Scientist: An arginine stands among acidic and nonpolar side chains on a helix of our target, a TubC N-terminal docking domain-containing protein from Thiothrix. The target sequence is: MTLSDCLQSMQGFGVTLQRNGDGLAIQSNAFKPTDQQKAILKAHKPLLLAILPDRAGQPIGALLDALEVYQERAAILAESNLDPLTIERIALDQAQRVLLPNGKAQPC

The binder is an antibody Fv that starts as: VH: EVQLQQSGPELVKPGASVKMSCKASGYTFTIDFMHWNKQSHGKSLEWIGYILPDYGYAGYNHKFKGKATLTVDKSSSTAYMDVRTLTSEDSAVYYCGRYNILKPSYWGQGTTLTVSS VL: DVLMTQTPLSLPVSLGDQASISCRSSQTLQTIRGNNKLEWYLQKPGQSPKLLIYKATNRDSGVPDRFSGSGSGTDFTLKISRVEAEDLGVYYCFQSYGHRATFGGGTKLEIK

How does it meet that helix?

Colleague: All the structures and binding effects here are computational estimates, which only experiments could confirm. Numbering is sequential along each chain; binder residues carry VH or VL, and the rest are the target's. Your arginine, Arg73, lies against VH Phe33. CDR-L1 faces Asp65 and Glu68, CDR-H3 covers Val69, and CDR-H2 reaches Asp93 and Arg97 on another helix.

Scientist: What comes of VH Thr28Asn and Ile31Leu with VL Ile32Phe and Tyr97Lys?

Colleague: This design is predicted to bind more tightly and becomes the working design. In CDR-L1, VL Phe32 keeps the isoleucine's contacts with Leu67, Glu68 and Gln71 and also reaches Leu3 and Ser4. VH Leu31 behaves like its predecessor, while VH Asn28 and VL Lys97 make no steady contact. The larger ring plausibly fills the site better, but its effect isn't isolated.

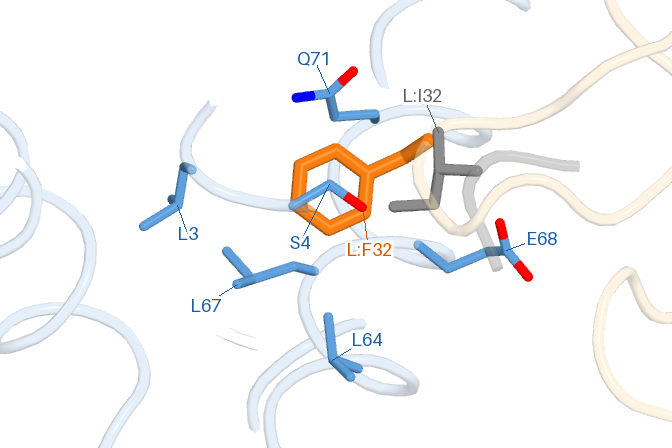
VL Ile32Phe, with the old side chain gray and the new one orange, beside target residues in blue, including Leu3, Ser4 and Leu67. Throughout, dashed lines are the polar contacts of just the one model drawn; the text counts only contacts that most of the models share.

Scientist: And VH Asp32Tyr with Phe33Asn, in CDR-H1?

Colleague: Computed binding goes down, so neither stays. VH Asn33 hydrogen-bonds to Arg73 but gives up the ring's packing against Arg73 and Ile76, and VH Tyr32 finds no lasting partner. A neutral hydrogen bond may not repay those losses.

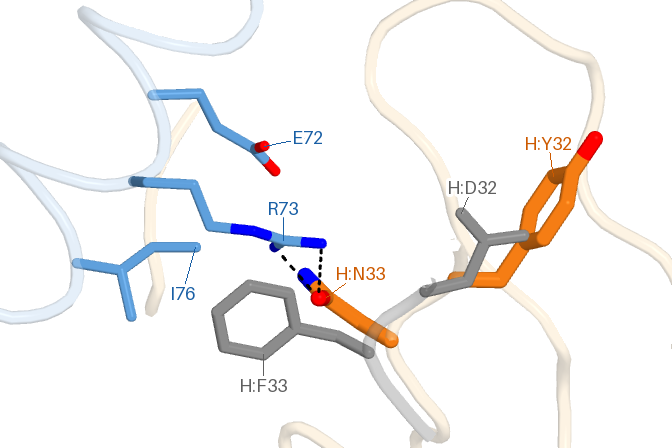
VH Phe33Asn and Asp32Tyr near Glu72, Arg73 and Ile76.

Scientist: What about VH Phe33Asp alone?

Colleague: It is predicted to bind better and is carried forward. The ring's packing goes here too, but aspartate forms a salt bridge with Arg73. Since this is a single mutation, it suggests that an opposite charge suits the arginine better than an aromatic cover.

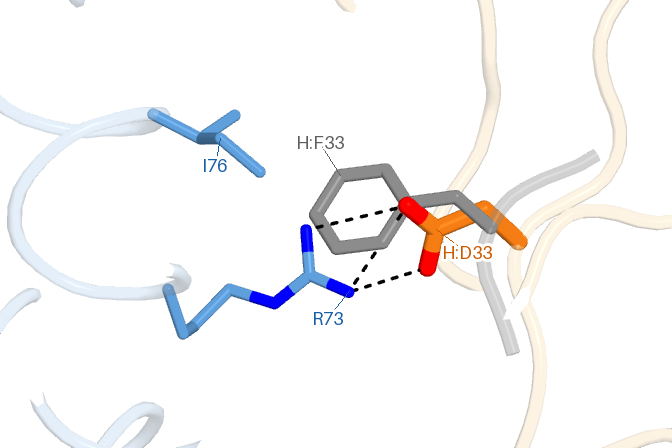
VH Phe33Asp with Arg73 and Ile76.

Scientist: How do VH Leu31His and Ile101Thr fare with VL Thr31Ile and Lys97Ser?

Colleague: Computed binding is about the same, and the working design stands. VH Thr101 in CDR-H3 gains a hydrogen bond to Glu72, while VH His31 still rests on Arg97. However, VL Ile31 cannot keep threonine's hydrogen bond to Glu68, and VL Ser97 loses a salt bridge the lysine now makes with Glu72. The gains and losses may cancel.

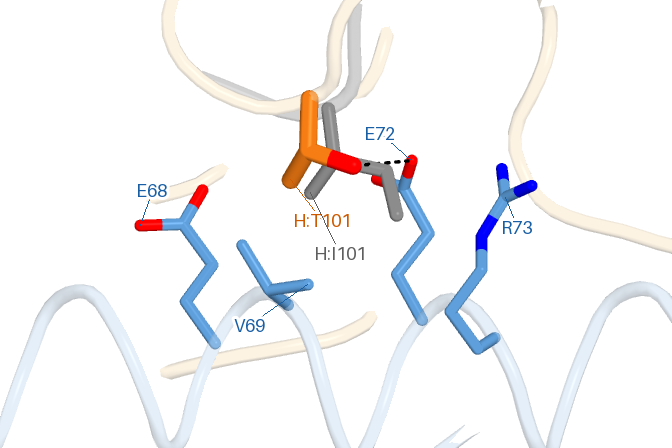
VH Ile101Thr among Glu68, Val69, Glu72 and Arg73.

Scientist: What happens with VL Arg33Lys and His99Pro?

Colleague: Computed binding goes up, and both join the working design. VL Lys33 preserves the salt bridge to Asp65, adding packing against Glu68 and a backbone hydrogen bond to Gln8. In CDR-L3, VL Pro99 loses histidine's hydrogen bond to the Ile76 backbone, but neighbouring VL Arg100 now pairs with Glu79. Proline may restrain that loop favorably, though either mutation could be responsible.

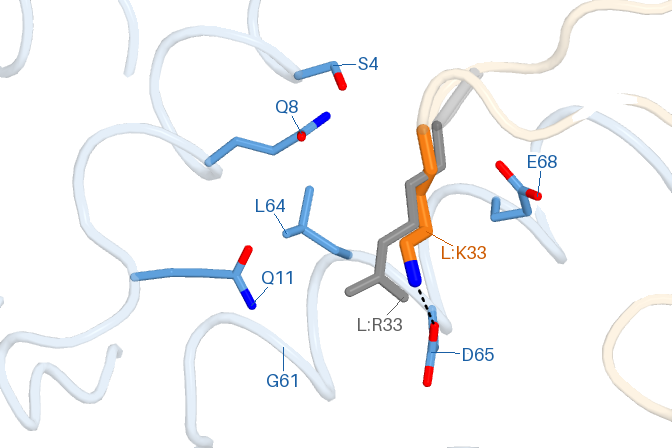
VL Arg33Lys beside Gln8, Leu64, Asp65 and Glu68.

Scientist: And VH Tyr57Phe with VL Lys33Phe?

Colleague: That is expected to be a weaker binder and is set aside. VH Phe57 touches Leu77, Ser80 and Leu82 just as tyrosine does. VL Phe33 packs broadly but forfeits the Asp65 salt bridge and the backbone hydrogen bonds. I suspect that nonpolar contact is a poor substitute for positive charge on this acidic patch.

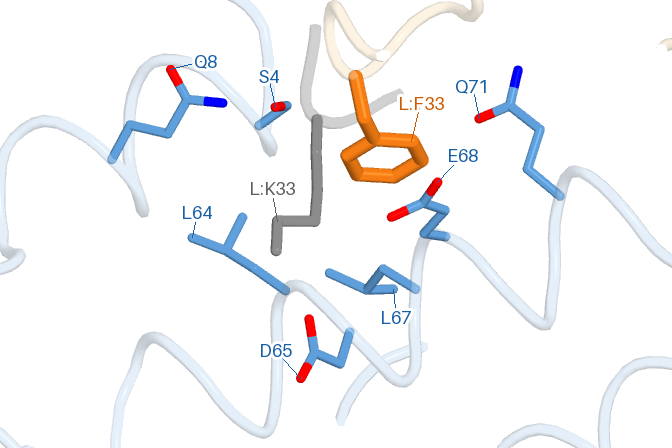
VL Lys33Phe with Leu64, Asp65, Leu67 and Glu68.

Scientist: What about VH Leu102Ile and VL Phe32Tyr?

Colleague: The pair is predicted to bind more weakly and is dropped. VL Tyr32 gains hydrogen bonds but loses Leu3, while VH Ile102 loses Glu68. A hydroxyl may sit poorly near the leucine, or the differently branched isoleucine may fit the helix less well.

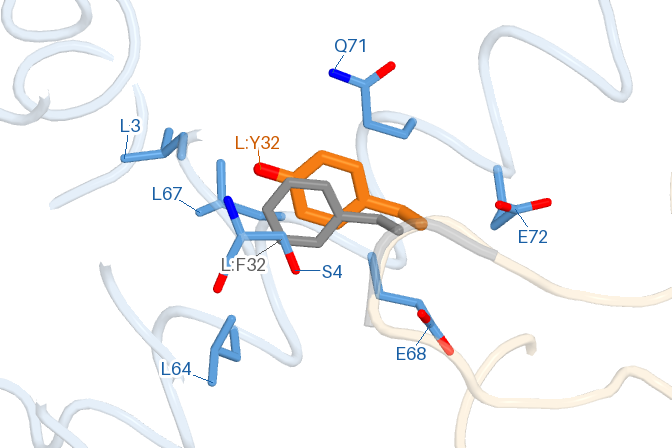
VL Phe32Tyr near Leu3, Ser4, Leu67 and Gln71.

Scientist: In CDR-L3, what do VL Lys97Asn and Gly98Tyr do?

Colleague: They leave computed binding roughly level and aren't adopted. The Glu72 salt bridge disappears, and VL Tyr98 only grazes Ile76. That bridge seems dispensable, since this is another design that loses it without a clear cost.

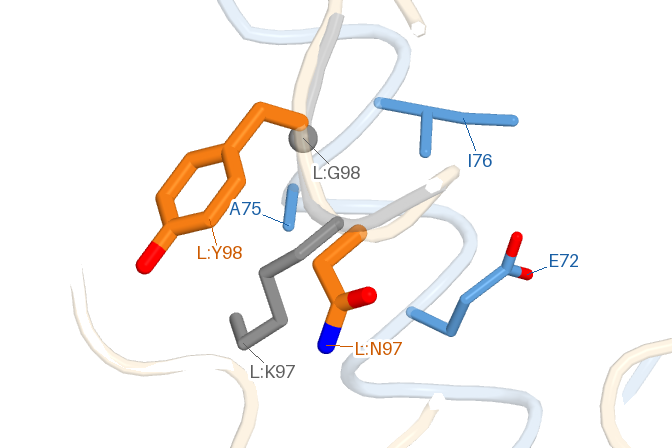
VL Lys97Asn and Gly98Tyr beside Glu72, Ala75 and Ile76.

Scientist: And VH Ile101Trp with VL Pro99Ser?

Colleague: This design is predicted to bind worse, so the working design stays. VH Ile101 nestles among Val69, Glu72, Arg73 and Ile76, whereas tryptophan rests only on Glu68, and adjacent VH Leu102 loses Asp65 and Val69. VL Ser99 adds contact with Ile76. The likeliest reading is that tryptophan is too bulky to seat CDR-H3 against the helix.

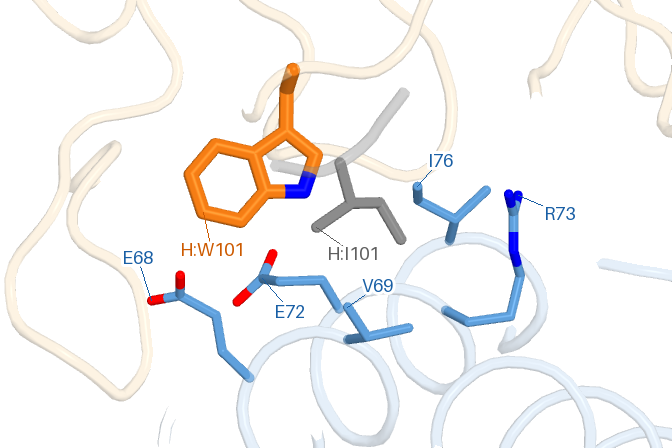
VH Ile101Trp with Glu68, Val69, Glu72, Arg73 and Ile76.

Scientist: How about VH Tyr57Thr and VL Arg100Lys?

Colleague: Predicted binding hardly moves, and neither is kept. VH Thr57 holds Leu82 but no longer reaches Leu77 or Ser80, while VL Lys100 maintains the Glu79 salt bridge. Apparently the ring is optional, and either basic side chain can serve that glutamate.

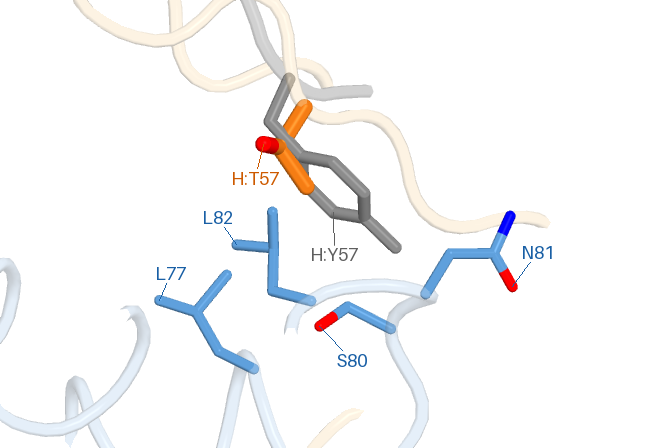
VH Tyr57Thr near Leu77, Ser80, Asn81 and Leu82.

Scientist: What follows from VH Tyr55Phe and Tyr99His with VL Phe32Arg and Gly98Thr?

Colleague: Computed binding goes down sharply, and all are discarded. VL Arg32 merely brushes Gln71, abandoning the ring's seat around Leu3 and Leu67. VH Phe55 lacks the hydroxyl that bonds to Asp93, and the other two positions lose only glancing contacts. The vacated aromatic site is my main suspect, though the mutations can't be separated.

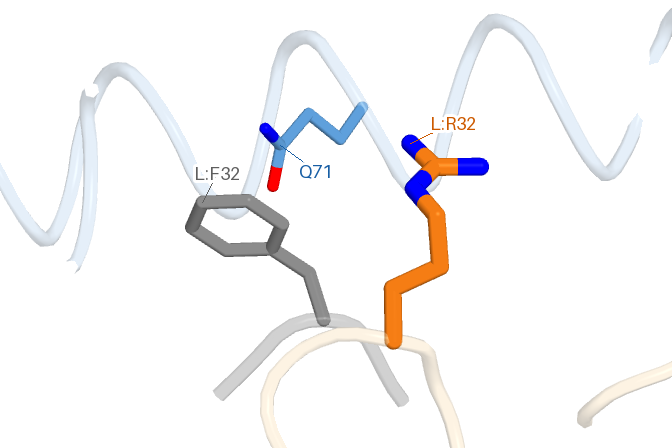
VL Phe32Arg beside Gln71, with the old binder laid onto the new pose.

Scientist: And VH Tyr55Arg by itself, in CDR-H2?

Colleague: It is expected to bind about equally well, so tyrosine stays. Arginine still lies against Ile90 but loses the hydrogen bond to Asp93, which suggests that bond isn't essential.

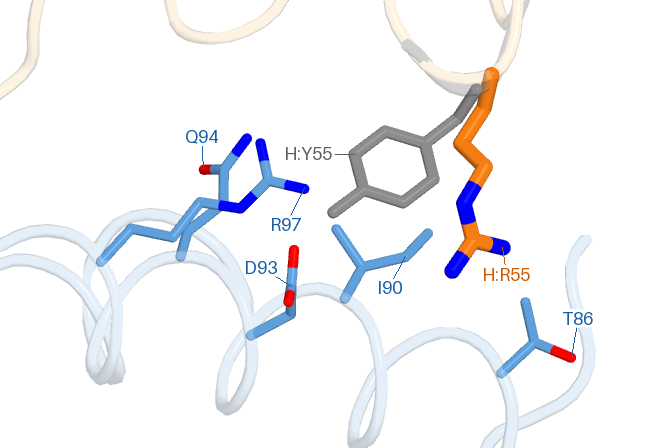
VH Tyr55Arg with Ile90, Asp93, Gln94 and Arg97.

Scientist: What does VH Thr30Val do?

Colleague: Computed binding is essentially unchanged, and threonine remains. Either residue only skims Arg97, so this CDR-H1 hydroxyl probably contributes little.

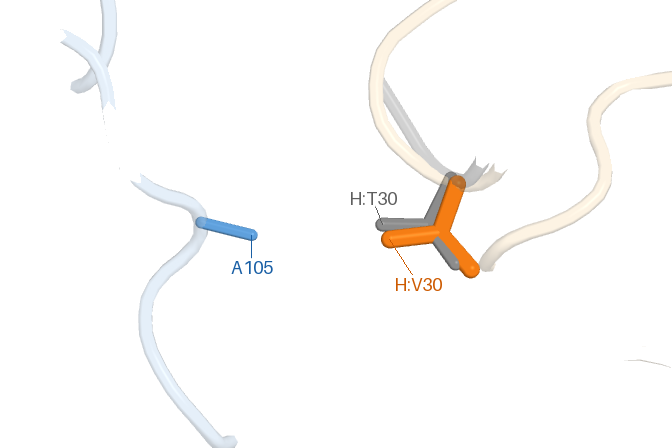
VH Thr30Val shown with Ala105.

Scientist: What about VL Thr31Val, Lys33Asp, Pro99Thr and Arg100Gly together?

Colleague: That design is predicted to bind far more weakly and goes no further. VL Asp33 replaces a salt bridge with negative charge close to Asp65 and Glu68. VL Val31 loses the hydrogen bond to Glu68, and VL Gly100 loses the Glu79 bridge, although VL Thr99 hydrogen-bonds there. Lost attraction and added repulsion along an acidic surface plausibly explain the fall.

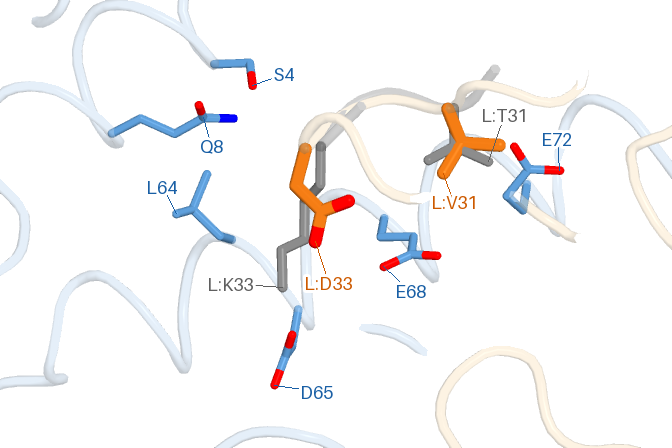
VL Lys33Asp and Thr31Val near Gln8, Asp65, Glu68 and Glu72.

Scientist: And VL Gly98Ala?

Colleague: There is no clear change in predicted binding, so glycine is retained. Alanine, like glycine, only brushes Ile76, and its methyl seems tolerated without adding useful packing.

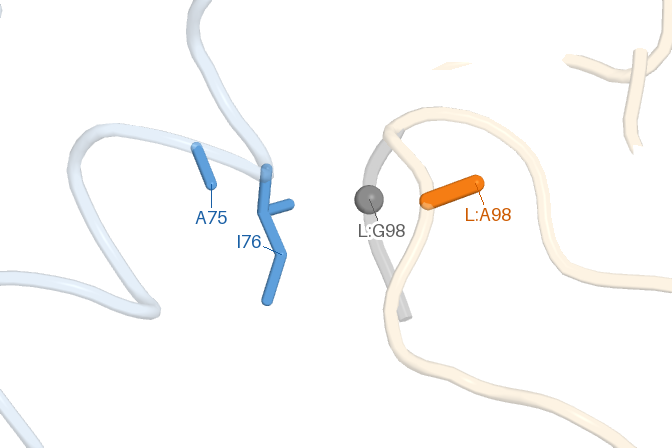
VL Gly98Ala beside Ala75 and Ile76.

Scientist: How does VH Asp33Lys fare with VL Phe32Pro, Lys33Phe and Pro99His?

Colleague: It is expected to be a much weaker binder and isn't kept. VH Lys33 pairs with Glu72 in place of Arg73, VL Pro32 loses the aromatic packing, VL Phe33 loses Asp65, and VL His99 touches Ala75 instead of Glu79. The whole pose shifts, perhaps because several anchors go at once.

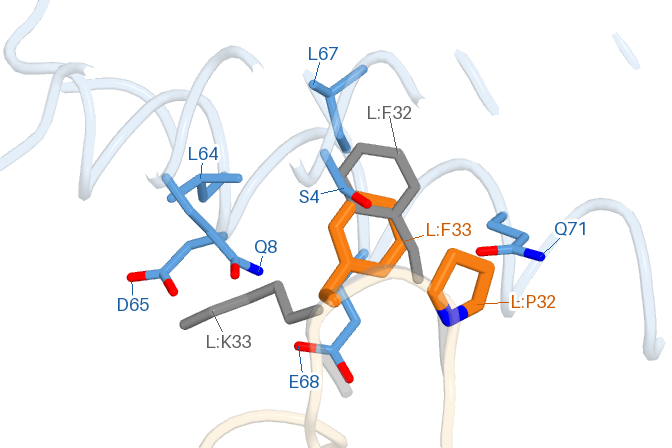
VL Lys33Phe and Phe32Pro with Ser4, Asp65, Leu67 and Glu68.

Scientist: And VL Gln30Glu, Phe32Ile, Lys33Arg and Lys97Phe?

Colleague: Together they are predicted to bind worse, leaving the working design in place. VL Arg33 bridges both Asp65 and Glu68, but VL Ile32 retains only Gln71. VL Phe97 loses Glu72, and VL Glu30 has no steady partner. Extra charge pairing apparently fails to offset the losses, of which the VL Phe32 ring may matter most.

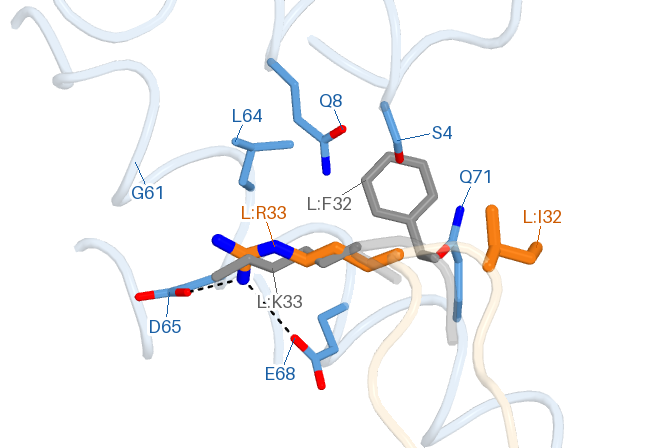
VL Lys33Arg and Phe32Ile near Leu64, Asp65, Glu68 and Gln71.

Scientist: What about VH Leu31Thr?

Colleague: Computed binding holds steady, and leucine stays. Threonine leans on Arg97, as isoleucine, leucine and histidine all do here, so this contact seems undemanding.

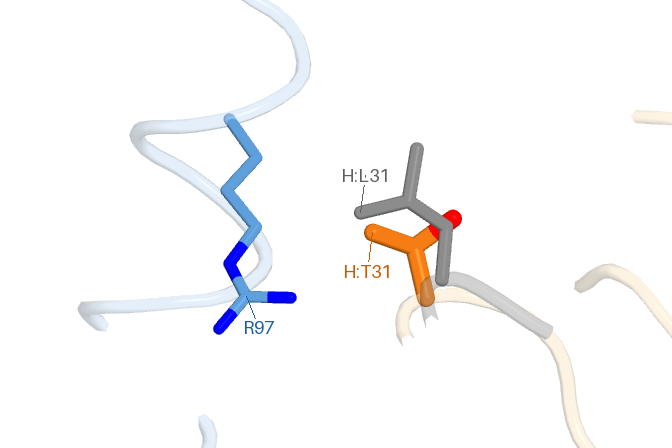
VH Leu31Thr beside Arg97.

Scientist: Which design is best overall?

Colleague: The working design, carrying VH Thr28Asn, Ile31Leu and Phe33Asp with VL Ile32Phe, Arg33Lys, Tyr97Lys and His99Pro. It is predicted to bind far better than the start, with a confidently modelled interface. Its sequence is: VH: EVQLQQSGPELVKPGASVKMSCKASGYNFTLDDMHWNKQSHGKSLEWIGYILPDYGYAGYNHKFKGKATLTVDKSSSTAYMDVRTLTSEDSAVYYCGRYNILKPSYWGQGTTLTVSS VL: DVLMTQTPLSLPVSLGDQASISCRSSQTLQTFKGNNKLEWYLQKPGQSPKLLIYKATNRDSGVPDRFSGSGSGTDFTLKISRVEAEDLGVYYCFQSKGPRATFGGGTKLEIK

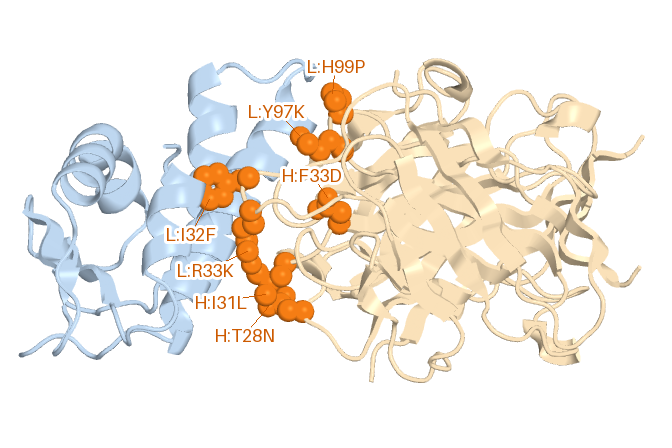
The whole final complex, with the target pale blue, the binder pale orange and side chains that differ from the start as orange spheres.

Scientist: So what does this target want from a binder?

Colleague: The predictions favor matched charges around well-fitted nonpolar side chains. That means aspartate at VH 33 for Arg73, lysine at VL 33 for Asp65, a hydrogen-bond donor such as VL Thr31 for Glu68, and a basic residue at VL 100 for Glu79. For packing, they favor phenylalanine at VL 32 against Leu3 and Leu67, and moderately sized residues such as VH Ile101 and Leu102 over Val69. Only the VH Asp33 gain is isolated; the other preferences are inferred from combined mutations. VH 30, 31, 55 and 57 and VL 97 and 98 look more permissive. The predictions argue against acidic or aromatic residues at VL 33, a bulky ring at VH 101, and replacing VL Phe32, even with tyrosine.